The target is the putative 8-oxo-dGTP diphosphatase YtkD from Jeotgalicoccus.

Target sequence: MKTFTDFEGRRVTLENSYVENTKHVLIIPKFNGQFLLTKHKERGVEFPGGKVDEGESLVEGAQRELYEETGGLVGNLHFVGTYTVHDDEETFSKAAFCCNIERLDELKHYYETHGPMLVDDIDDIADDDKSLLLKDDCIVYLYNEVRENGCQ

Starting minibinder sequence: PTYSASNFTIPELQEKIANLKARFEAKVEEFEAFAERKAGEGTEEAEKEIEEAYQHLLARYNLLLFLVGVLRREIAKQRREQQ

Predicted structure:
Amino acid sequence: MKTFTDFEGRRVTLENSYVENTKHVLIIPKFNGQFLLTKHKERGVEFPGGKVDEGESLVEGAQRELYEETGGLVGNLHFVGTYTVHDDEETFSKAAFCCNIERLDELKHYYETHGPMLVDDIDDIADDDKSLLLKDDCIVYLYNEVRENGCQ
Amino acid sequence: PTYSASNFTIPELQEKIANLKARFEAKVEEFEAFAERKAGEGTEEAEKEIEEAYQHLLARYNLLLFLVGVLRREIAKQRREQQ
């Protein structure tokens, strides 16, 4: 288990197993050797993710959120860890996945985002364009694990 | 290049497809009720909301069809391995 501090000073833990009652997902997708991100209308550039629907598994929700936010389609996802944000009021967890996109569609609407963005490295993104989530130490750690070890 | 097989078995893919199909059918019904209510408003904003809801529904359908394609690929692979 690894421990981090988020941008609000909250304690974050990362573990290699699913955590009970996890309702959110994060996806670190690759396409043709590049990383696929979203341009969130309010938060900035970040990895795709969101809350799963009622009755939806984490993998099903991740596939849906990935497609809705980026147009990316994948037959499988690889679990890379669960991170938990510990808050005095409420604790919440996100299941993180990586994947290799099989097909990238151009959609008419990207809902909460301005659509997908492909980069060779997140360091190529201007700091002012990055969401606070993309600067988060735990998320950067997960990204570097995927970047260095690949998504298998 | 050969696409790699899904992590899921054929029965697991069939279950995922069935679940997604059921959720899609529920979303079609929700859309019909939503669109009927919004059409009564007759505003440009209502028309935009209907279109966005439709595109969301279309996205779910496209994902369903893609997963059916994955299943077809896995079935064909299994038959080749049995020959």

All structures here are computer models, and every effect on binding is predicted from them rather than measured.

What does K16→M do in the binder's first helix? The substitution is computed to be strongly favorable, and it is carried forward. The lysine hydrogen-bonds to target Q63, whereas methionine lies against target E60. Binder F8, in a loop, also gains packing against target Q63 and L77 and a backbone hydrogen bond with G75. A flexible, uncharged side chain may let that loop settle closer, so the benefit could extend well beyond position 16.

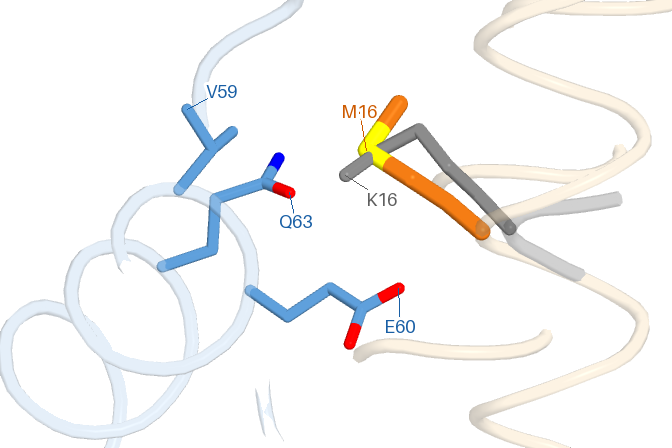
K16→M beside target V59, E60 and Q63, with the old side chain in gray, the new one in orange and target residues in blue. Here and below, any dashes link polar atoms that lie close in one sampled model; a bond that most other predictions lack is treated as absent in the text.

Does P1→Q, at the binder's N-terminus, make a difference? It is computed to be neutral and is not kept. Neither proline nor glutamine holds a lasting contact with the target in this pose.

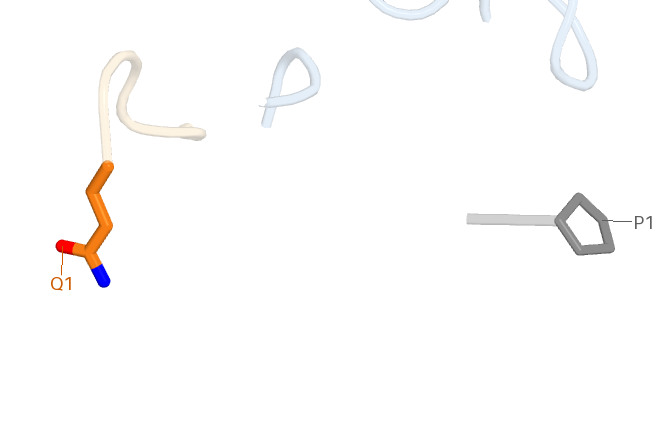
P1→Q, with the old binder laid onto the new pose and no target residue near enough to draw.

How about Q55→M + R73→K, both in the second helix? This pair is computed to be unfavorable, so the best design so far stands. Binder Q55 rests against target K108 and H109, while methionine moves to Y111, with packing and a backbone hydrogen bond. Binder R73 forms a salt bridge with target E102 that the shorter lysine does not maintain. A few contacts return elsewhere, but binder F8 loses those it gained with K16→M. Either substitution could be responsible.

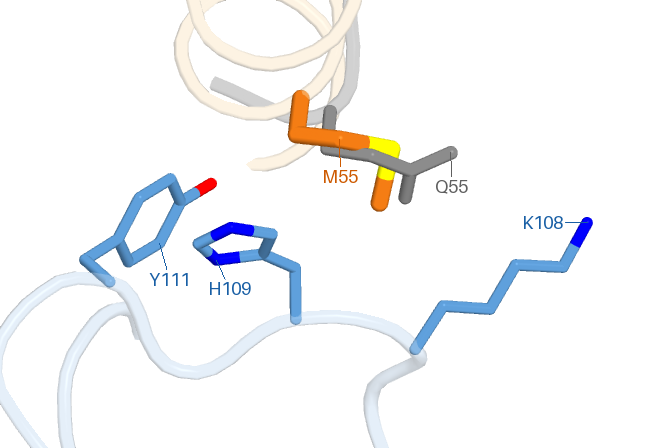
Q55→M with target K108, H109 and Y111.

What comes of F8→W + E51→N? The trial is computed to be neutral, and neither substitution is adopted. Tryptophan covers the same target residues as phenylalanine (V59, Q63, G75, N76 and L77), but the backbone hydrogen bond to G75 disappears. In the second helix, binder E51 only grazes target K108 and H109, whereas asparagine hydrogen-bonds to H109. The loss and gain may cancel, or both may matter little.

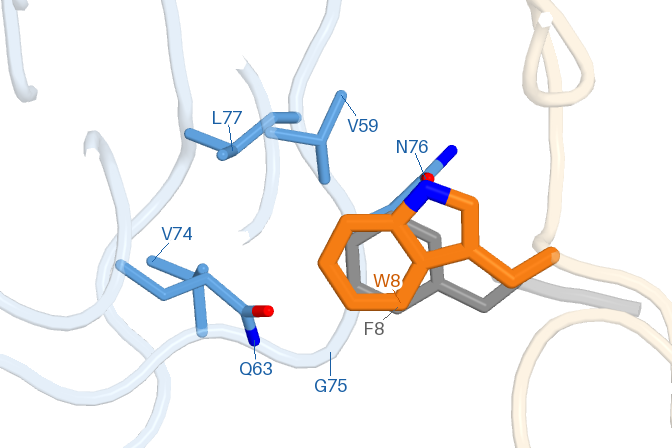
F8→W among target V59, Q63, V74, G75, N76 and L77.

Does P1→Q + E25→L change the picture? Its computed effect is neutral, and the pair is set aside. Neither the binder's first residue nor position 25 in its first helix engages the target steadily, before or after, so the new leucine has no evident target surface to bury against.

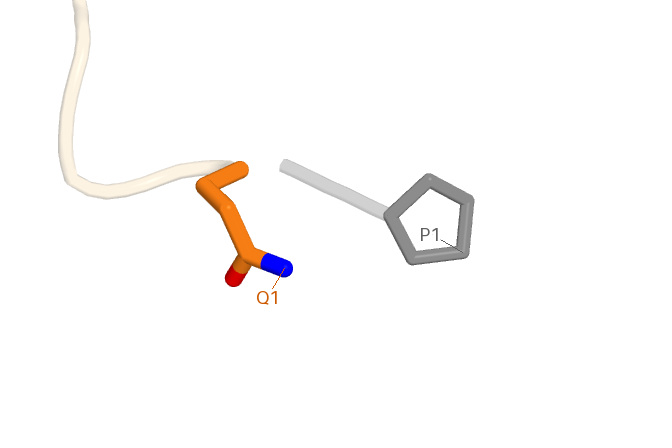
P1→Q, with the old binder superimposed on the new pose and no target residue within drawing range.

And P1→Q + V70→I? This too is computed to be neutral, leaving the best design so far unchanged. Glutamine comes just within reach of target N16. In the second helix, valine's faint contact with target G75 gives way to an equally faint one between isoleucine and target E102.

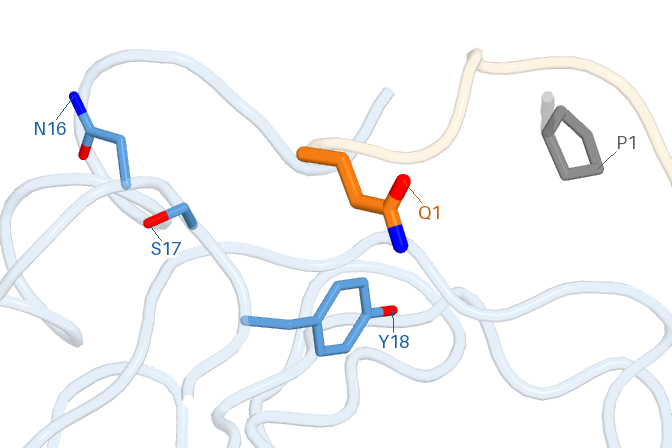
P1→Q near target N16, S17 and Y18, with the old binder laid onto the new pose.

What happens with A46→G + V70→I? The combination is computed to be neutral and is not retained. Binder I70 again skims target E102 instead of G75. Position 46, also in the second helix, has no stable target contact as either residue. Glycine generally destabilizes helices, but no net cost shows here.

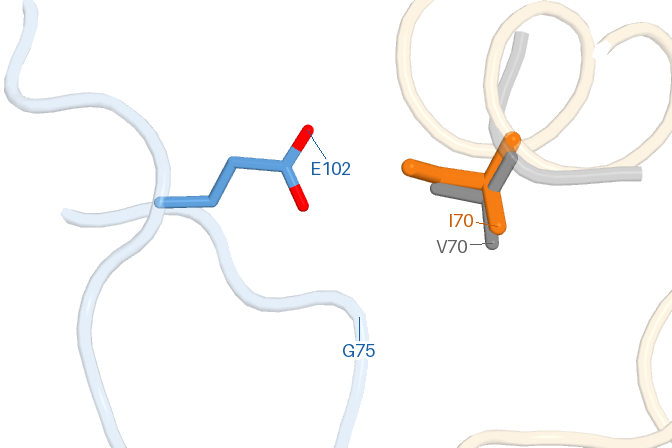
V70→I beside target G75 and E102.

How does Q14→E + V70→I fare? The pair is computed to be favorable, and both substitutions join K16→M. Position 14 in the first helix has no steady target contact in either form, and binder I70 merely brushes target E102 as well as the G75 that valine reaches.

The larger change is a shift in pose. Binder F8 gives up its packing with target V59 and Q63 and its backbone bond to G75, while the binder's N-terminal strand engages a target strand. Binder P1 packs against target F79 and forms a backbone hydrogen bond with it, and binder T2 hydrogen-bonds to target H78. This strand pairing plausibly supplies the gain, though the substituted residues' own contacts do not explain the shift. V70→I appears in earlier neutral pairs, which hints at a role for Q14→E, but the two may be needed together.

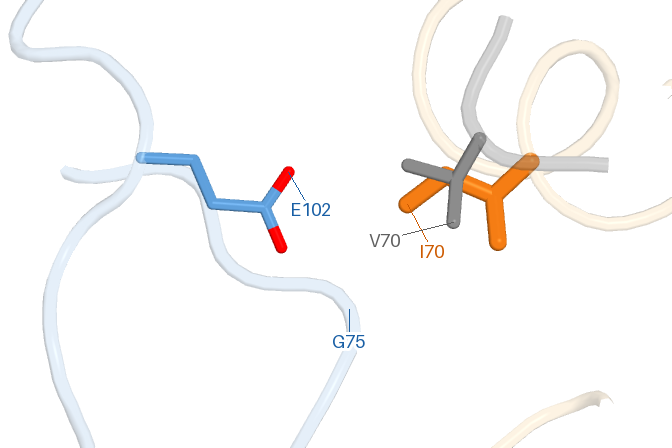
V70→I with target G75 and E102.

What is the effect of S4→K + F66→L? Together they are computed to be unfavorable, and both are dropped. In the binder's strand, serine's hydrogen bond to target N76 becomes simple packing with lysine. In the second helix, F66 lies against target L73, V74 and E102, while leucine keeps L73 and trades the others for Y67 and R103. A new salt bridge between binder K27 and target D53 is evidently not enough to compensate.

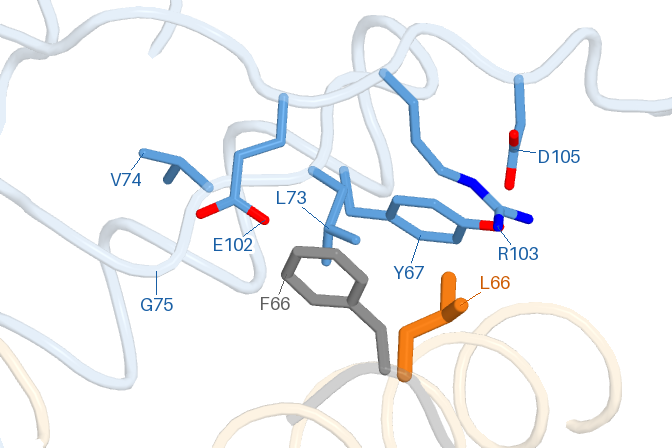
F66→L amid target residues including Y67, L73, V74, E102 and R103.

What does F66→L do alone? It is again computed to be unfavorable, so phenylalanine stays. Leucine makes the same exchange of contacts, and packing is also lost between binder N62 and target Y67 and between binder L67 and target Q63. This substitution is therefore enough to incur a penalty without S4→K. A broad, flat ring probably fits this patch better than a smaller branched side chain, although both are hydrophobic.

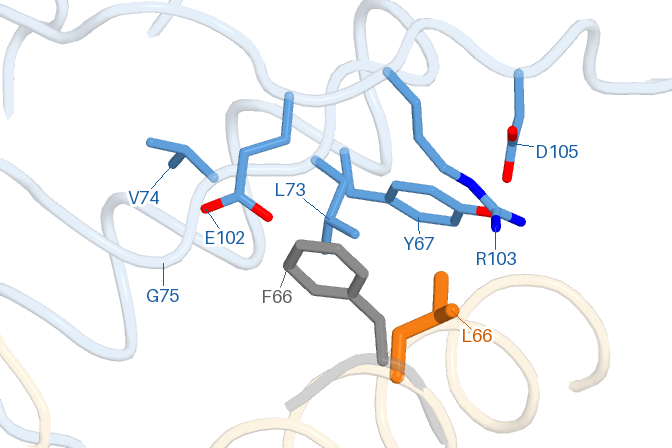
F66→L as a single substitution, with target residues including Y67, L73, V74, E102 and R103.

What about F66→Y? Tyrosine is computed to be neutral and is not taken up. It preserves the packing against target L73 and V74 and hydrogen-bonds to E102, supporting the idea that the aromatic ring is what counts. The added bond brings no clear gain, perhaps because both polar groups must give up water to form it.

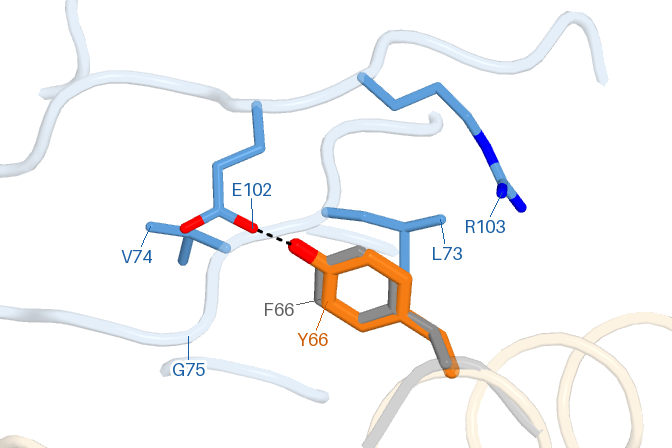
F66→Y with target L73, V74, G75, E102 and R103.

How does the neighboring position respond to L67→F? This substitution is computed to be strongly unfavorable and is discarded. Both leucine and phenylalanine sit against target Q63, but binder F66 now loses its contact with target E102. The bulkier ring may crowd its neighbor, although that one lost contact hardly explains so large a penalty.

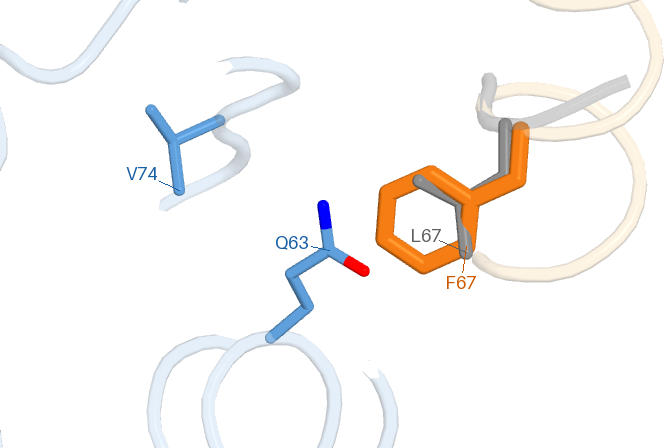
L67→F next to target Q63 and V74.

Does L20→I matter in the first helix? The swap is computed to be neutral, and leucine remains. It makes only glancing contact with target E60, and isoleucine has no persistent partner, so there seems to be little at stake.

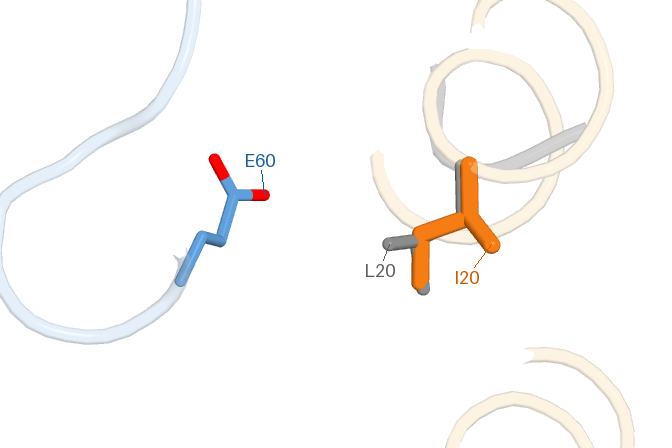
L20→I near target E60.

With the binder's strand now paired, what does P1→K do? The computed result is neutral, so proline is retained. Lysine keeps the backbone hydrogen bond with target F79 but loses proline's packing there, while binder Y3 gains packing against target L77. A bond between backbones can survive a change of side chain, which may explain the tolerance.

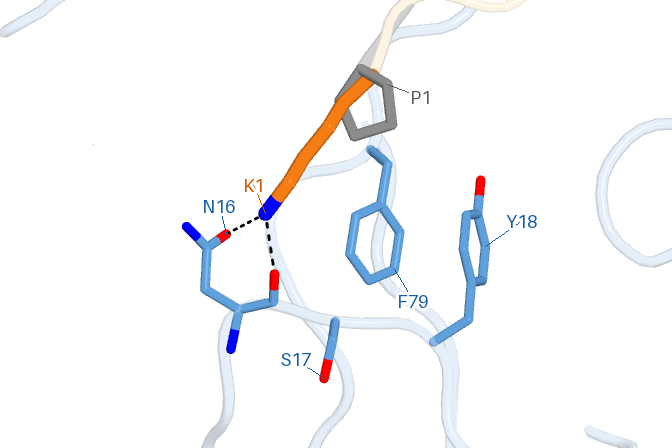
P1→K with target N16, S17, Y18 and F79.

Where does P1→Q + H56→R lead? The trial is computed to be neutral, and the best design so far holds. Glutamine preserves the backbone bond to target F79 without the packing. In the second helix, arginine leans on target Y111 as histidine does and adds a salt bridge to target E112, while binder R60 stops packing against target R64. An extra salt bridge does not guarantee a better design overall.

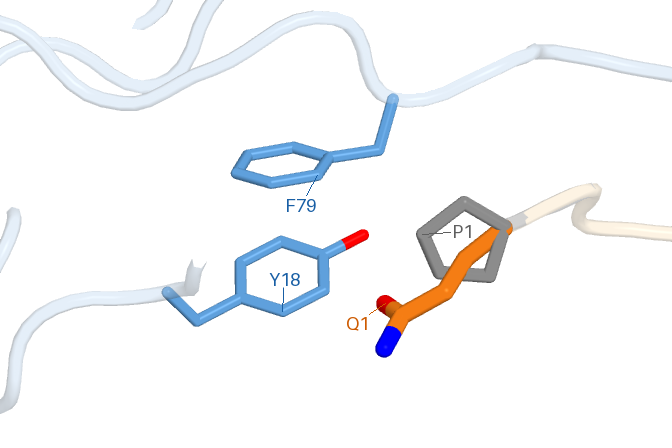
P1→Q beside target Y18 and F79.

What about P1→Q by itself in this pose? It is computed to be neutral and is not carried forward. Glutamine retains both the backbone bond and the packing with target F79, and binder H56 picks up a contact with target H109. Proline, lysine and glutamine thus serve about equally at this end of the strand.

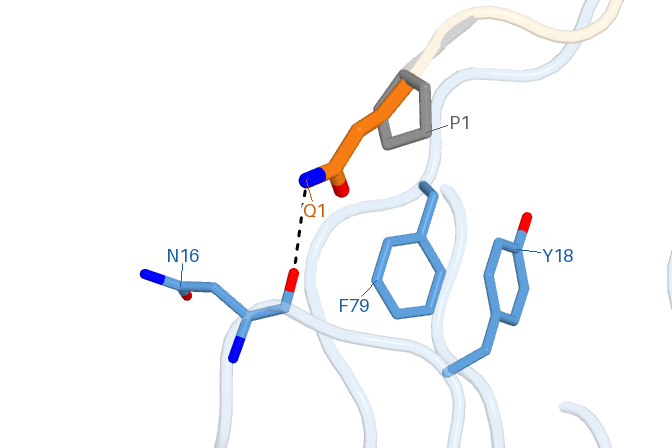
P1→Q with target N16, Y18 and F79.

What follows from R60→I in the second helix? The effect is computed to be strongly unfavorable, and arginine stays. Binder R60 forms salt bridges with target D53 and E68 and lies against target R64 despite their shared charge. Isoleucine, short and nonpolar, holds none of these contacts. The pose also shifts: binder P1 and T2 release target F79 and H78, while binder F8 returns to target V59, Q63 and G75. The salt bridges appear to outweigh the nearby repulsion and may help hold the orientation that allows strand pairing.

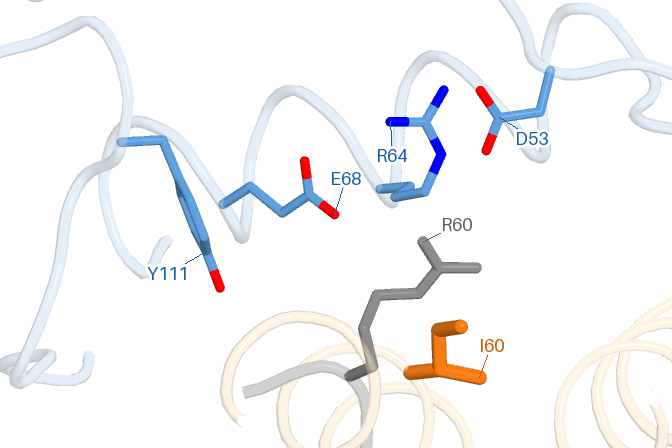
R60→I among target D53, R64, E68 and Y111.

How does S4→D + R23→E turn out? The pair is computed to be strongly unfavorable and is rejected. In the first helix, binder R23 hydrogen-bonds to the backbone of target G55, rests against E56 and forms a salt bridge with E60. Glutamate replaces all of that with a negative charge close to target E56 and E60. Aspartate at binder position 4 still touches target N76 but loses serine's hydrogen bond. Charge repulsion is the likeliest cause, though this trial does not separate the two substitutions.

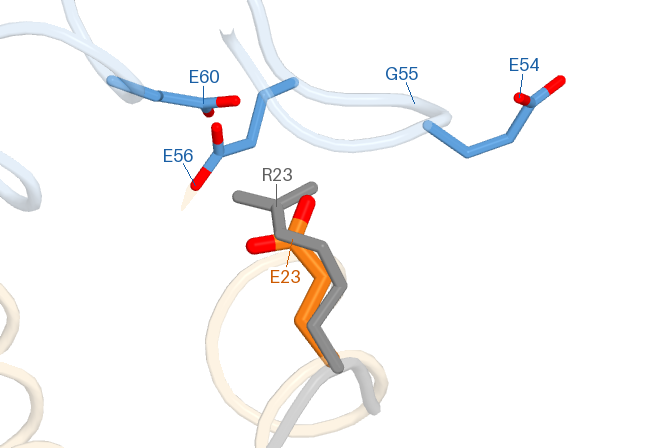
R23→E facing target E54, G55, E56 and E60.

The best design overall carries Q14→E + K16→M + V70→I. Relative to the start it is computed to be strongly favorable, and its interface is predicted with confidence.

Final sequence: PTYSASNFTIPELEEMIANLKARFEAKVEEFEAFAERKAGEGTEEAEKEIEEAYQHLLARYNLLLFLVGILRREIAKQRREQQ

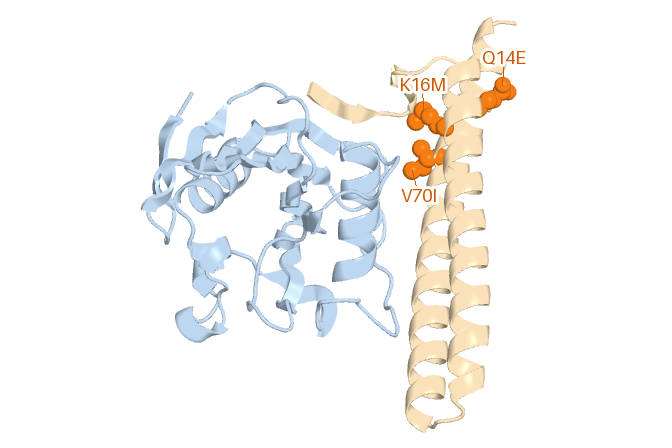
The final complex, with the target in pale blue, the binder in pale orange and the side chains of Q14→E + K16→M + V70→I as orange spheres.

For this target, the predictions favor a binder that combines strand pairing, positive charge and close packing. Binder P1 and Y3 pair through their backbones with target F79 and L77, while the small polar T2 and S4 hydrogen-bond to target H78 and N76. Arginines suit the acidic patches, with binder R23 facing target E56 and E60, and binder R60 bridging target D53 and E68. Along the second helix, Q55 and H56 meet the target loop containing K108, H109 and Y111, and binder A59, N62 and L63 gather around target Y67. Binder position 66 does best with an aromatic ring, either phenylalanine or tyrosine, and position 67 prefers leucine to phenylalanine.

The predictions also favor methionine at binder position 16 and the combination of E14 and I70. None of these is a main contact in the final pose, so they may act through how the binder sits. Positions 1 and 20 tolerate the alternatives tried without gaining from them. The models argue against replacing R60 with isoleucine, shrinking F66 to leucine or enlarging L67 to phenylalanine and, on the evidence of a paired substitution, against putting a negative charge at position 23 beside the target's glutamates.